The starting design was an antibody Fv modelled against a VRR-NUC domain-containing protein from Micrococcales, with its loops gathered around the target's N-terminal helices. Everything said here about structure and binding comes from computational prediction, with nothing measured.

Target: MTARDMLAAGMTEDQLQRAVQERATRHGWRWHHETDSRRSNAGLPDLVMVHPVQRRIAFWELKRQSPRAKATDEQRAWLDDAAAAGAEAAIIRPIDLLDGTVDAMLAQRPNHL

Starting Fv: VH: EVQLVESGGGLVKPGGSLRLSCAASGFTFSYYFFSWVRQTPEKRLEWVATIFQEESSGYFPDSVQGRFTISRDNAKNSLYLQMNSLRAEDTAVYYCARLDVDQPSILFDSWGQGTTVTVSS VL: DIVMTQTPLSLSVTPGQPASISCKSSQSLLDSNGLSMLNWYLQKPGQSPQLLIYLASLRFSGVPDRFSGSGSGTDFTLKISRVEAEDVGVYYCLQDEEVPFTFGGGTKVEIK

Here is the predicted structure of the unmutated complex.
Amino acid sequence: MTARDMLAAGMTEDQLQRAVQERATRHGWRWHHETDSRRSNAGLPDLVMVHPVQRRIAFWELKRQSPRAKATDEQRAWLDDAAAAGAEAAIIRPIDLLDGTVDAMLAQRPNHL
Amino acid sequence: EVQLVESGGGLVKPGGSLRLSCAASGFTFSYYFFSWVRQTPEKRLEWVATIFQEESSGYFPDSVQGRFTISRDNAKNSLYLQMNSLRAEDTAVYYCARLDVDQPSILFDSWGQGTTVTVSS
Amino acid sequence: DIVMTQTPLSLSVTPGQPASISCKSSQSLLDSNGLSMLNWYLQKPGQSPQLLIYLASLRFSGVPDRFSGSGSGTDFTLKISRVEAEDVGVYYCLQDEEVPFTFGGGTKVEIK
């Protein structure tokens, strides 16, 4: 068992959220995290982010590493619709933070066709 | 200012038990993971235990598995090591250490001063 | 278990001169992303250990730039470009690629 697997299994959703938000800020993103789900439409992802310089919009659902921590059908549908509308959509788990995937996703993209 | 202060060390006979404590201050305790690391009389460093969440049982090397229990009380900013069935080879200075949660590596970024455990007839 | 072998066991250095410490692992410490899972600690006389270098080459906050780490895979080096009196102590490497996490046996650095 690697240190990374051990750390990923131990991380809570709140710890993941704090770390992801710090990384998003460092990469120039403005973000909002909804704290009162009773006032949100069903399935809205935890984290909404914009990068006006790069012209990017992202919707990320944050989950613990556990297989039991699944996105709901409504959350998955919301993420699919966001992607169809041209936003970046993802489910983010602690392993994605620890293996560098989160930083790669937040980083400036080269221009492409 | 980050501080970690260990206590509870002492002299105990083989087969005995001790409970070590680590009192933390100067940071938000619940944001971090914690470990116990010991230093033998020969000055070798050995990882002893790591705990993540208050409700978890932690991780241990085979040398102490089944004899040691790690716990934390987030309300009291405290970390504990329960050591049972102690052996002479458990004689060491025991340090508590803080780990950051968002690094891809086990970083003992703050250490206490240590508490001495001596297991001897 | 991954065995960590440090050399030399001790070294005596004239102030202002460089020092080099070797740490070798029995298995590769490269993780799946190419990170080298090797950290360096210093224990000064009468003190607890303190983190110097992580991920083989990154200096921890507040560590002077005369300390540098290098290496990959199984062979790692800590260098001190100009040894100062405050650098005296025992240096330990730690692998955290695989449980159980294991330390090297230590290298004692003294001023001559």

Numbering runs sequentially along each chain. Binder residues carry VH or VL, and all others belong to the target.

VH Phe33, Phe52, Tyr59 and Ile106, with VL Val99 and Phe101, covered a largely nonpolar strip comprising Met1, Ala3, Met6, Leu7 and Gly10. VH Gln53 hydrogen-bonded to Gln15 and the Gly10 backbone, while VL Asp31 and Ser32 held Arg4 through a salt bridge and a hydrogen bond. This Fv was the initial reference, the best design so far against which each new one was compared.

One would expect the first design, VH p.Asp100Met + VL p.Asp96Tyr, to bind more weakly than the reference. These aspartates, in CDR-H3 and CDR-L3, had only grazed Leu7 and Ala3 respectively. The variant could not be placed reliably on the target, so contacts offered no explanation.

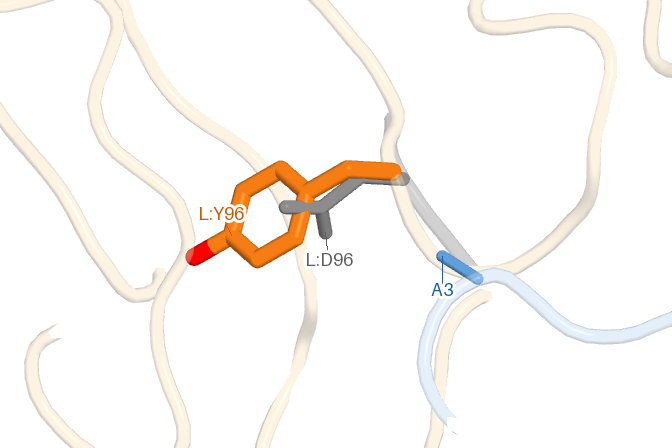
VL p.Asp96Tyr beside target Ala3, with the old side chain gray, the new one orange and target residues blue. In every panel, a dashed line is a polar contact in that particular model; the text goes by what most predictions agree on, which may be fewer bonds.

Predicted binding by VH p.Val101Asn + VL p.Asp96Glu trailed that of the reference. VH Val101 had lain loosely against Met11, Gln15 and Leu98. A polar amide may suit that partly greasy spot poorly, but the pose was uncertain and the longer acid at VL 96 could also have been responsible.

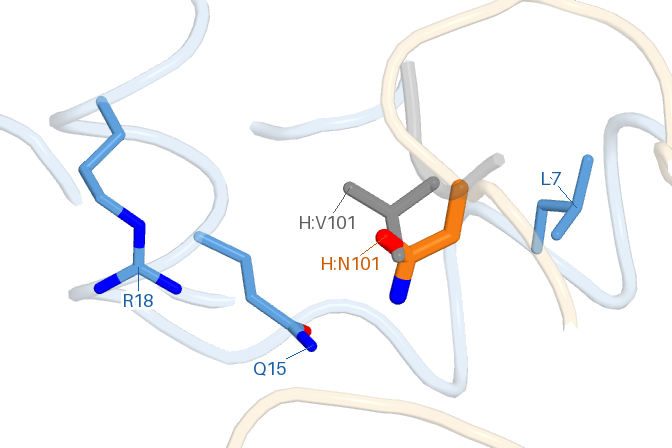
VH p.Val101Asn with target Leu7, Gln15 and Arg18.

Next came VH p.Phe33Ser + p.Ser105Gly + p.Ile106Val. Predicted verdict: a large loss. VH Phe33 in CDR-H1 had covered Leu7, Gly10 and Gln15, VH Ile106 had rested on Ala3 and Leu7, and VH Ser105 had skimmed Leu7. No dependable pose emerged, but shrinking all three plausibly left Leu7 poorly covered.

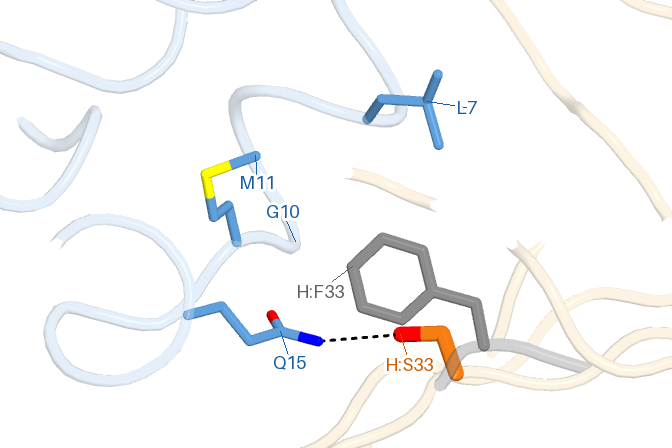
VH p.Phe33Ser with target Leu7, Gly10, Met11 and Gln15.

After VL p.Asn33Lys + p.Glu97Leu, the binder was predicted to bind much as before. The CDR-L1 lysine lay against Arg4 and Asp99, which the asparagine had only brushed, and the CDR-L3 leucine made a backbone hydrogen bond with Ala3. With both a positive and a negative neighbour, the lysine may have gained little overall. The reference stayed unchanged.

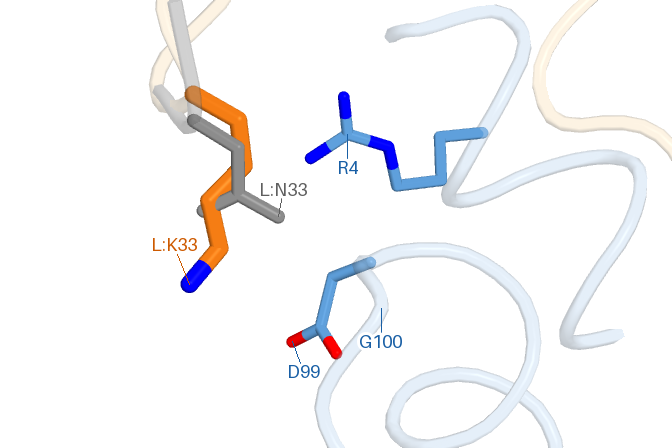
VL p.Asn33Lys with target Arg4, Asp99 and Gly100.

VH p.Phe52Val + VL p.Glu97Leu yielded a tighter predicted binder and became the reference. In CDR-H2, the valine kept the phenylalanine's contact with Gly10 but gave up Met6 and Leu7. The leucine, like the glutamate, only skirted Met1, Thr2 and Ala3. VH Tyr31 gained a backbone hydrogen bond to Gln15, so perhaps the smaller side chain let the loops settle differently, though neither edit was tested alone.

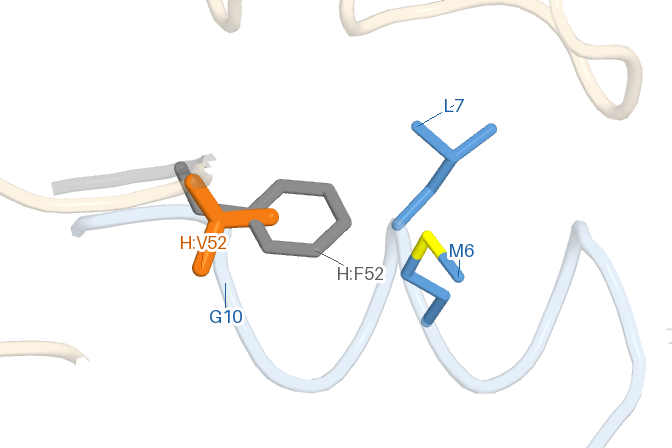
VH p.Phe52Val with target Met6, Leu7 and Gly10.

With VH p.Val101Phe + p.Ile106Leu, one would expect tighter binding than the reference, and both edits were carried forward. The ring pressed against Met11 and Gln15, where valine had scarcely reached, and probably filled spare room. The leucine kept Ala3 but lost Leu7. VH Pro104 now met Arg4, and VL Asp96 settled against Ala3 with a backbone hydrogen bond, while VH Tyr31 lost its bond to Gln15 and VH Gln53 its packing on Gly10.

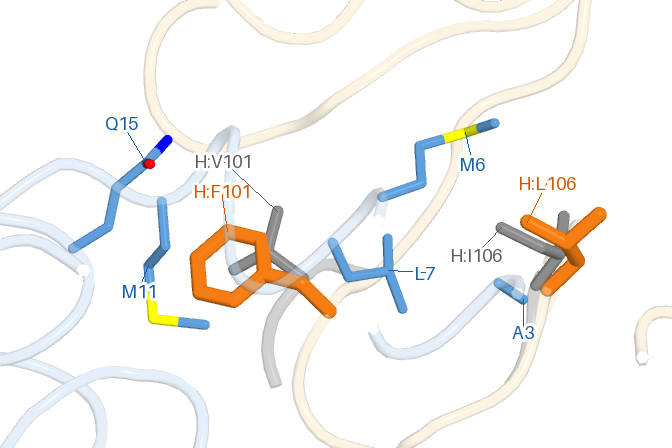
VH p.Val101Phe + p.Ile106Leu with target Ala3, Met6, Leu7, Met11 and Gln15.

Modelled binding by VH p.Phe101Gln + VH p.Gln103Trp + VL p.Val99Lys fell far behind the reference. Glutamine at VH 101 made only glancing contact with Met11 and Gln15, and the tryptophan found no firm seat near Leu7 and Leu98. The lysine preserved the backbone hydrogen bond to Met1 but lost valine's packing there. Giving up nonpolar contact with two methionines was a plausible cause.

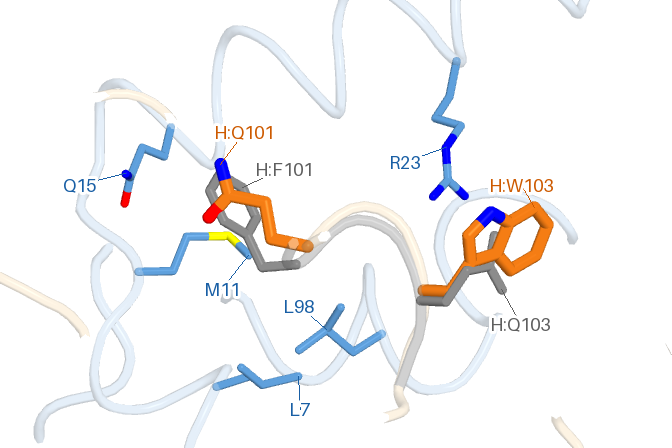
VH p.Phe101Gln + p.Gln103Trp with target Leu7, Met11, Gln15, Arg23 and Leu98.

For VH p.Val52Asn + p.Asp102Leu, the computed verdict was a large loss. Although close to the like-charged Glu22, VH Asp102 had held Arg23 by a salt bridge and a backbone hydrogen bond, and leucine made neither. The asparagine still touched Gly10, but neighbouring VH Gln53 lost its bond to Gly10 and its contact with Thr12. Either disruption could have mattered, and a new salt bridge from VH Glu54 to Arg64 evidently did not compensate.

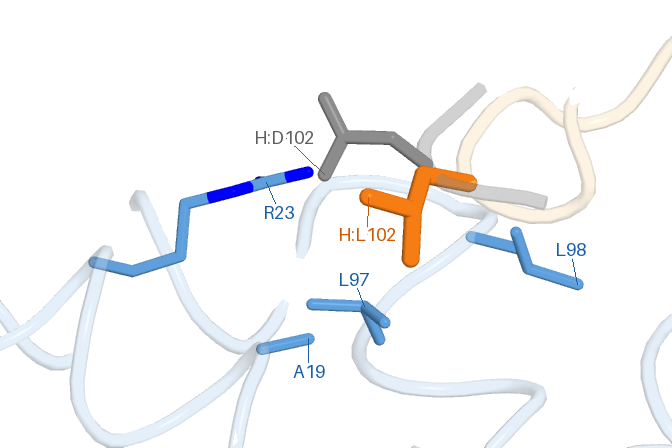
VH p.Asp102Leu with target Ala19, Arg23, Leu97 and Leu98.

After VH p.Ser30Gly + p.Asp102Glu + p.Ser105Thr, the binder was expected to hold more tightly, and this became the reference. The longer acid reached Ala19 and kept the backbone hydrogen bond to Arg23, though it lost the salt bridge and remained near Glu22. Glycine gave up the serine's backbone bond to Gln15, and threonine stayed marginal at Ala3 and Leu7. The added packing may have helped, but the contacts did not clearly explain the gain.

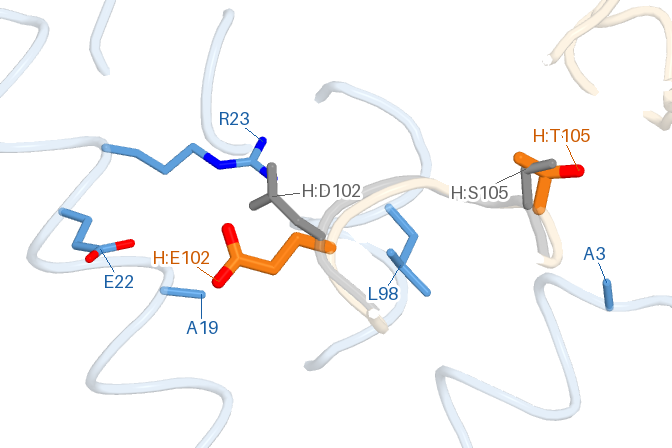
VH p.Asp102Glu + p.Ser105Thr with target Ala3, Ala19, Glu22, Arg23 and Leu98.

VH p.Phe101Ser + VL p.Phe101Val produced a much looser binder in the prediction. The VH ring had covered Met11 and Gln15, and the VL ring Thr2, Ala3 and Met6, whereas their replacements hardly reached the target. VH Pro104 and VL Ser32 also let go of Arg4. Despite some new contacts elsewhere, removing both rings probably hollowed out the interface.

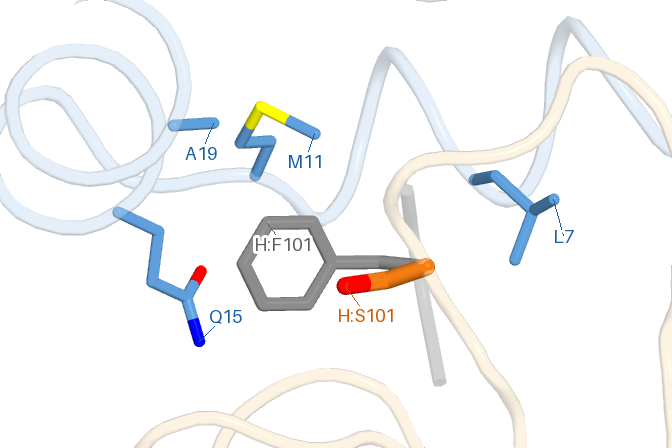
VH p.Phe101Ser with target Leu7, Met11, Gln15 and Ala19.

One would expect VH p.Gln53Asn + VH p.Gly58Ala + VL p.Glu98Tyr to bind more weakly than the reference. The asparagine reproduced the glutamine's contacts with Gly10, Thr12 and Gln15, VH 58 had no lasting target contact either way, and the tyrosine added packing on Thr2. Nothing in those contacts accounted for the drop.

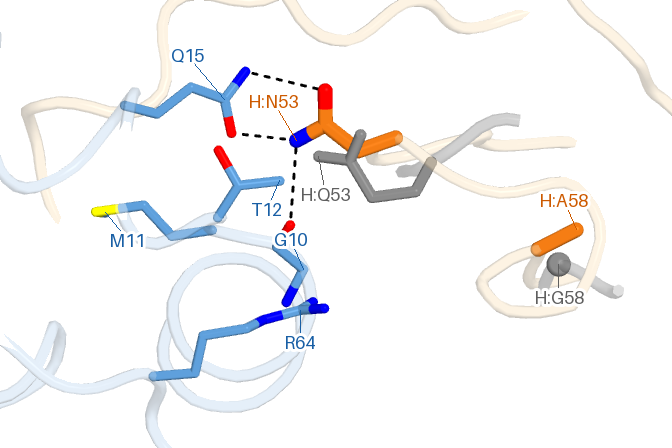
VH p.Gln53Asn + p.Gly58Ala with target Gly10, Met11, Thr12, Gln15 and Arg64.

Computed binding by VL p.Ser32Trp + p.Glu98Met + p.Val99Leu fell short of the reference. Tryptophan leaned on Arg4 in place of the serine's hydrogen bond. Methionine remained peripheral to Met1, while leucine kept the backbone bond there and added packing. The lost polar bond to the arginine was the likeliest cost.

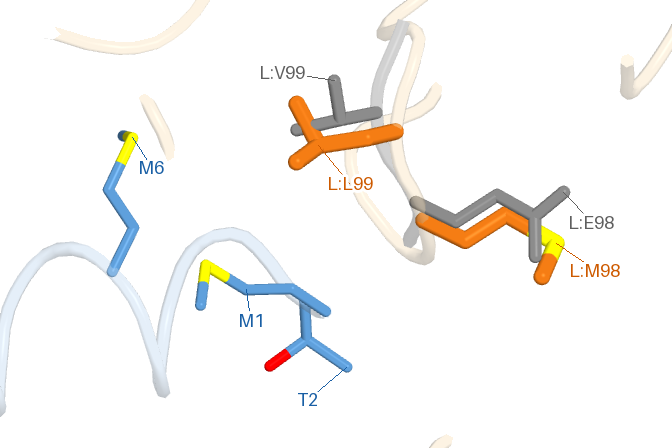
VL p.Val99Leu + p.Glu98Met with target Met1, Thr2 and Met6.

The predicted verdict on VH p.Tyr31Asn + p.Pro104Gly was a large loss. In this reference the tyrosine had lain across Gln15 and Arg18 with a backbone bond to Gln15, and the proline against Arg4 and Leu98. Their replacements offered hydrogen bonds instead, asparagine to Arg18 and glycine to the Leu98 backbone. Nearby contacts shifted, with VH Gln53 and Phe101 both losing Gln15. Reduced packing and a floppier CDR-H3 may both have contributed.

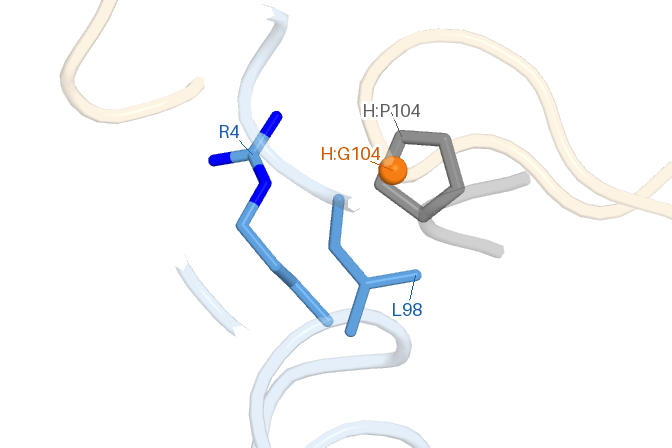
VH p.Pro104Gly with target Arg4 and Leu98.

After VL p.Ser32Phe + p.Asp96Gly + p.Leu97Lys, the binder was predicted to bind far more loosely. The edits removed the hydroxyl that had bonded to Arg4, stripped the side chain resting on Ala3, and put a charge near the target's first residues. Without a trustworthy pose, their effects could not be separated.

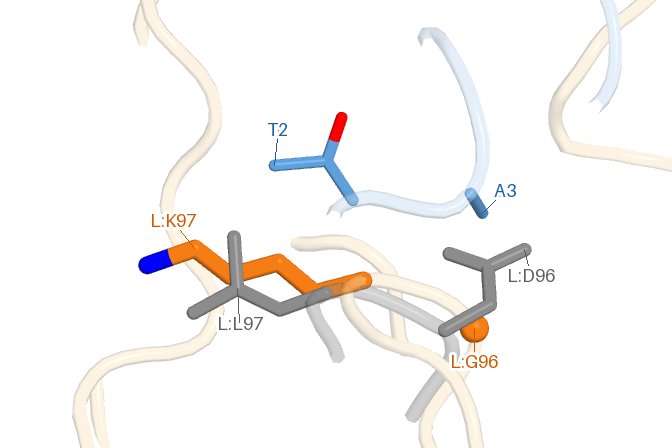
VL p.Leu97Lys + p.Asp96Gly with target Thr2 and Ala3.

The best design overall carried VH p.Ser30Gly + p.Phe52Val + p.Val101Phe + p.Asp102Glu + p.Ser105Thr + p.Ile106Leu, together with VL p.Glu97Leu. It was predicted to bind far better than the start, with moderate confidence in the modelled interface.

Final Fv: VH: EVQLVESGGGLVKPGGSLRLSCAASGFTFGYYFFSWVRQTPEKRLEWVATIVQEESSGYFPDSVQGRFTISRDNAKNSLYLQMNSLRAEDTAVYYCARLDFEQPTLLFDSWGQGTTVTVSS VL: DIVMTQTPLSLSVTPGQPASISCKSSQSLLDSNGLSMLNWYLQKPGQSPQLLIYLASLRFSGVPDRFSGSGSGTDFTLKISRVEAEDVGVYYCLQDLEVPFTFGGGTKVEIK

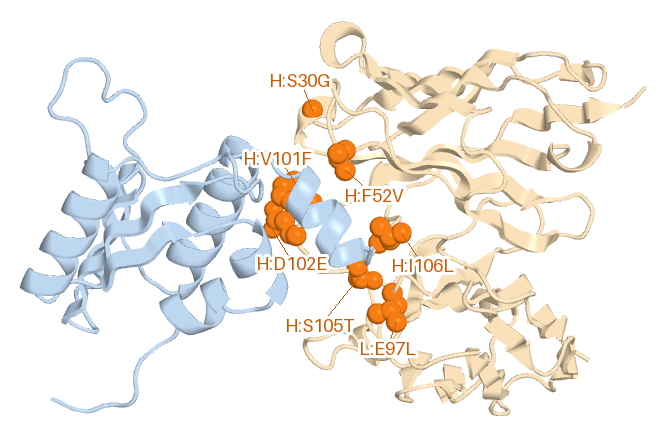
The final complex, with the target pale blue, the binder pale orange and side chains that differ from the start as orange spheres.

Since edits always came in groups, preferences at single positions remain inferences. The predictions favored nonpolar cover over the target's N-terminal stretch: aromatic rings at VH 33 for Leu7 and Gly10, VH 101 for Met11, VH 59 for Met1 and Met6, and VL 101 for Ala3 and Met6, with aliphatic residues at VH 52 and 106. Tyrosine at VH 31 and proline at VH 104 extended that packing to Arg18 and Leu98.

Around it, they favored polar partners: VH Gln53 for Gly10 and Gln15, an acid at VH 102 near Arg23, and VL Asp31 and Ser32 for Arg4. They also favored keeping VL Asp96 beside Ala3, as every design replacing it had weaker predicted binding. The changes to avoid, by these predictions, were shrinking the interface rings other than VH Phe52, putting polar residues at VH 101, and swapping VL Ser32 for a bulky aromatic.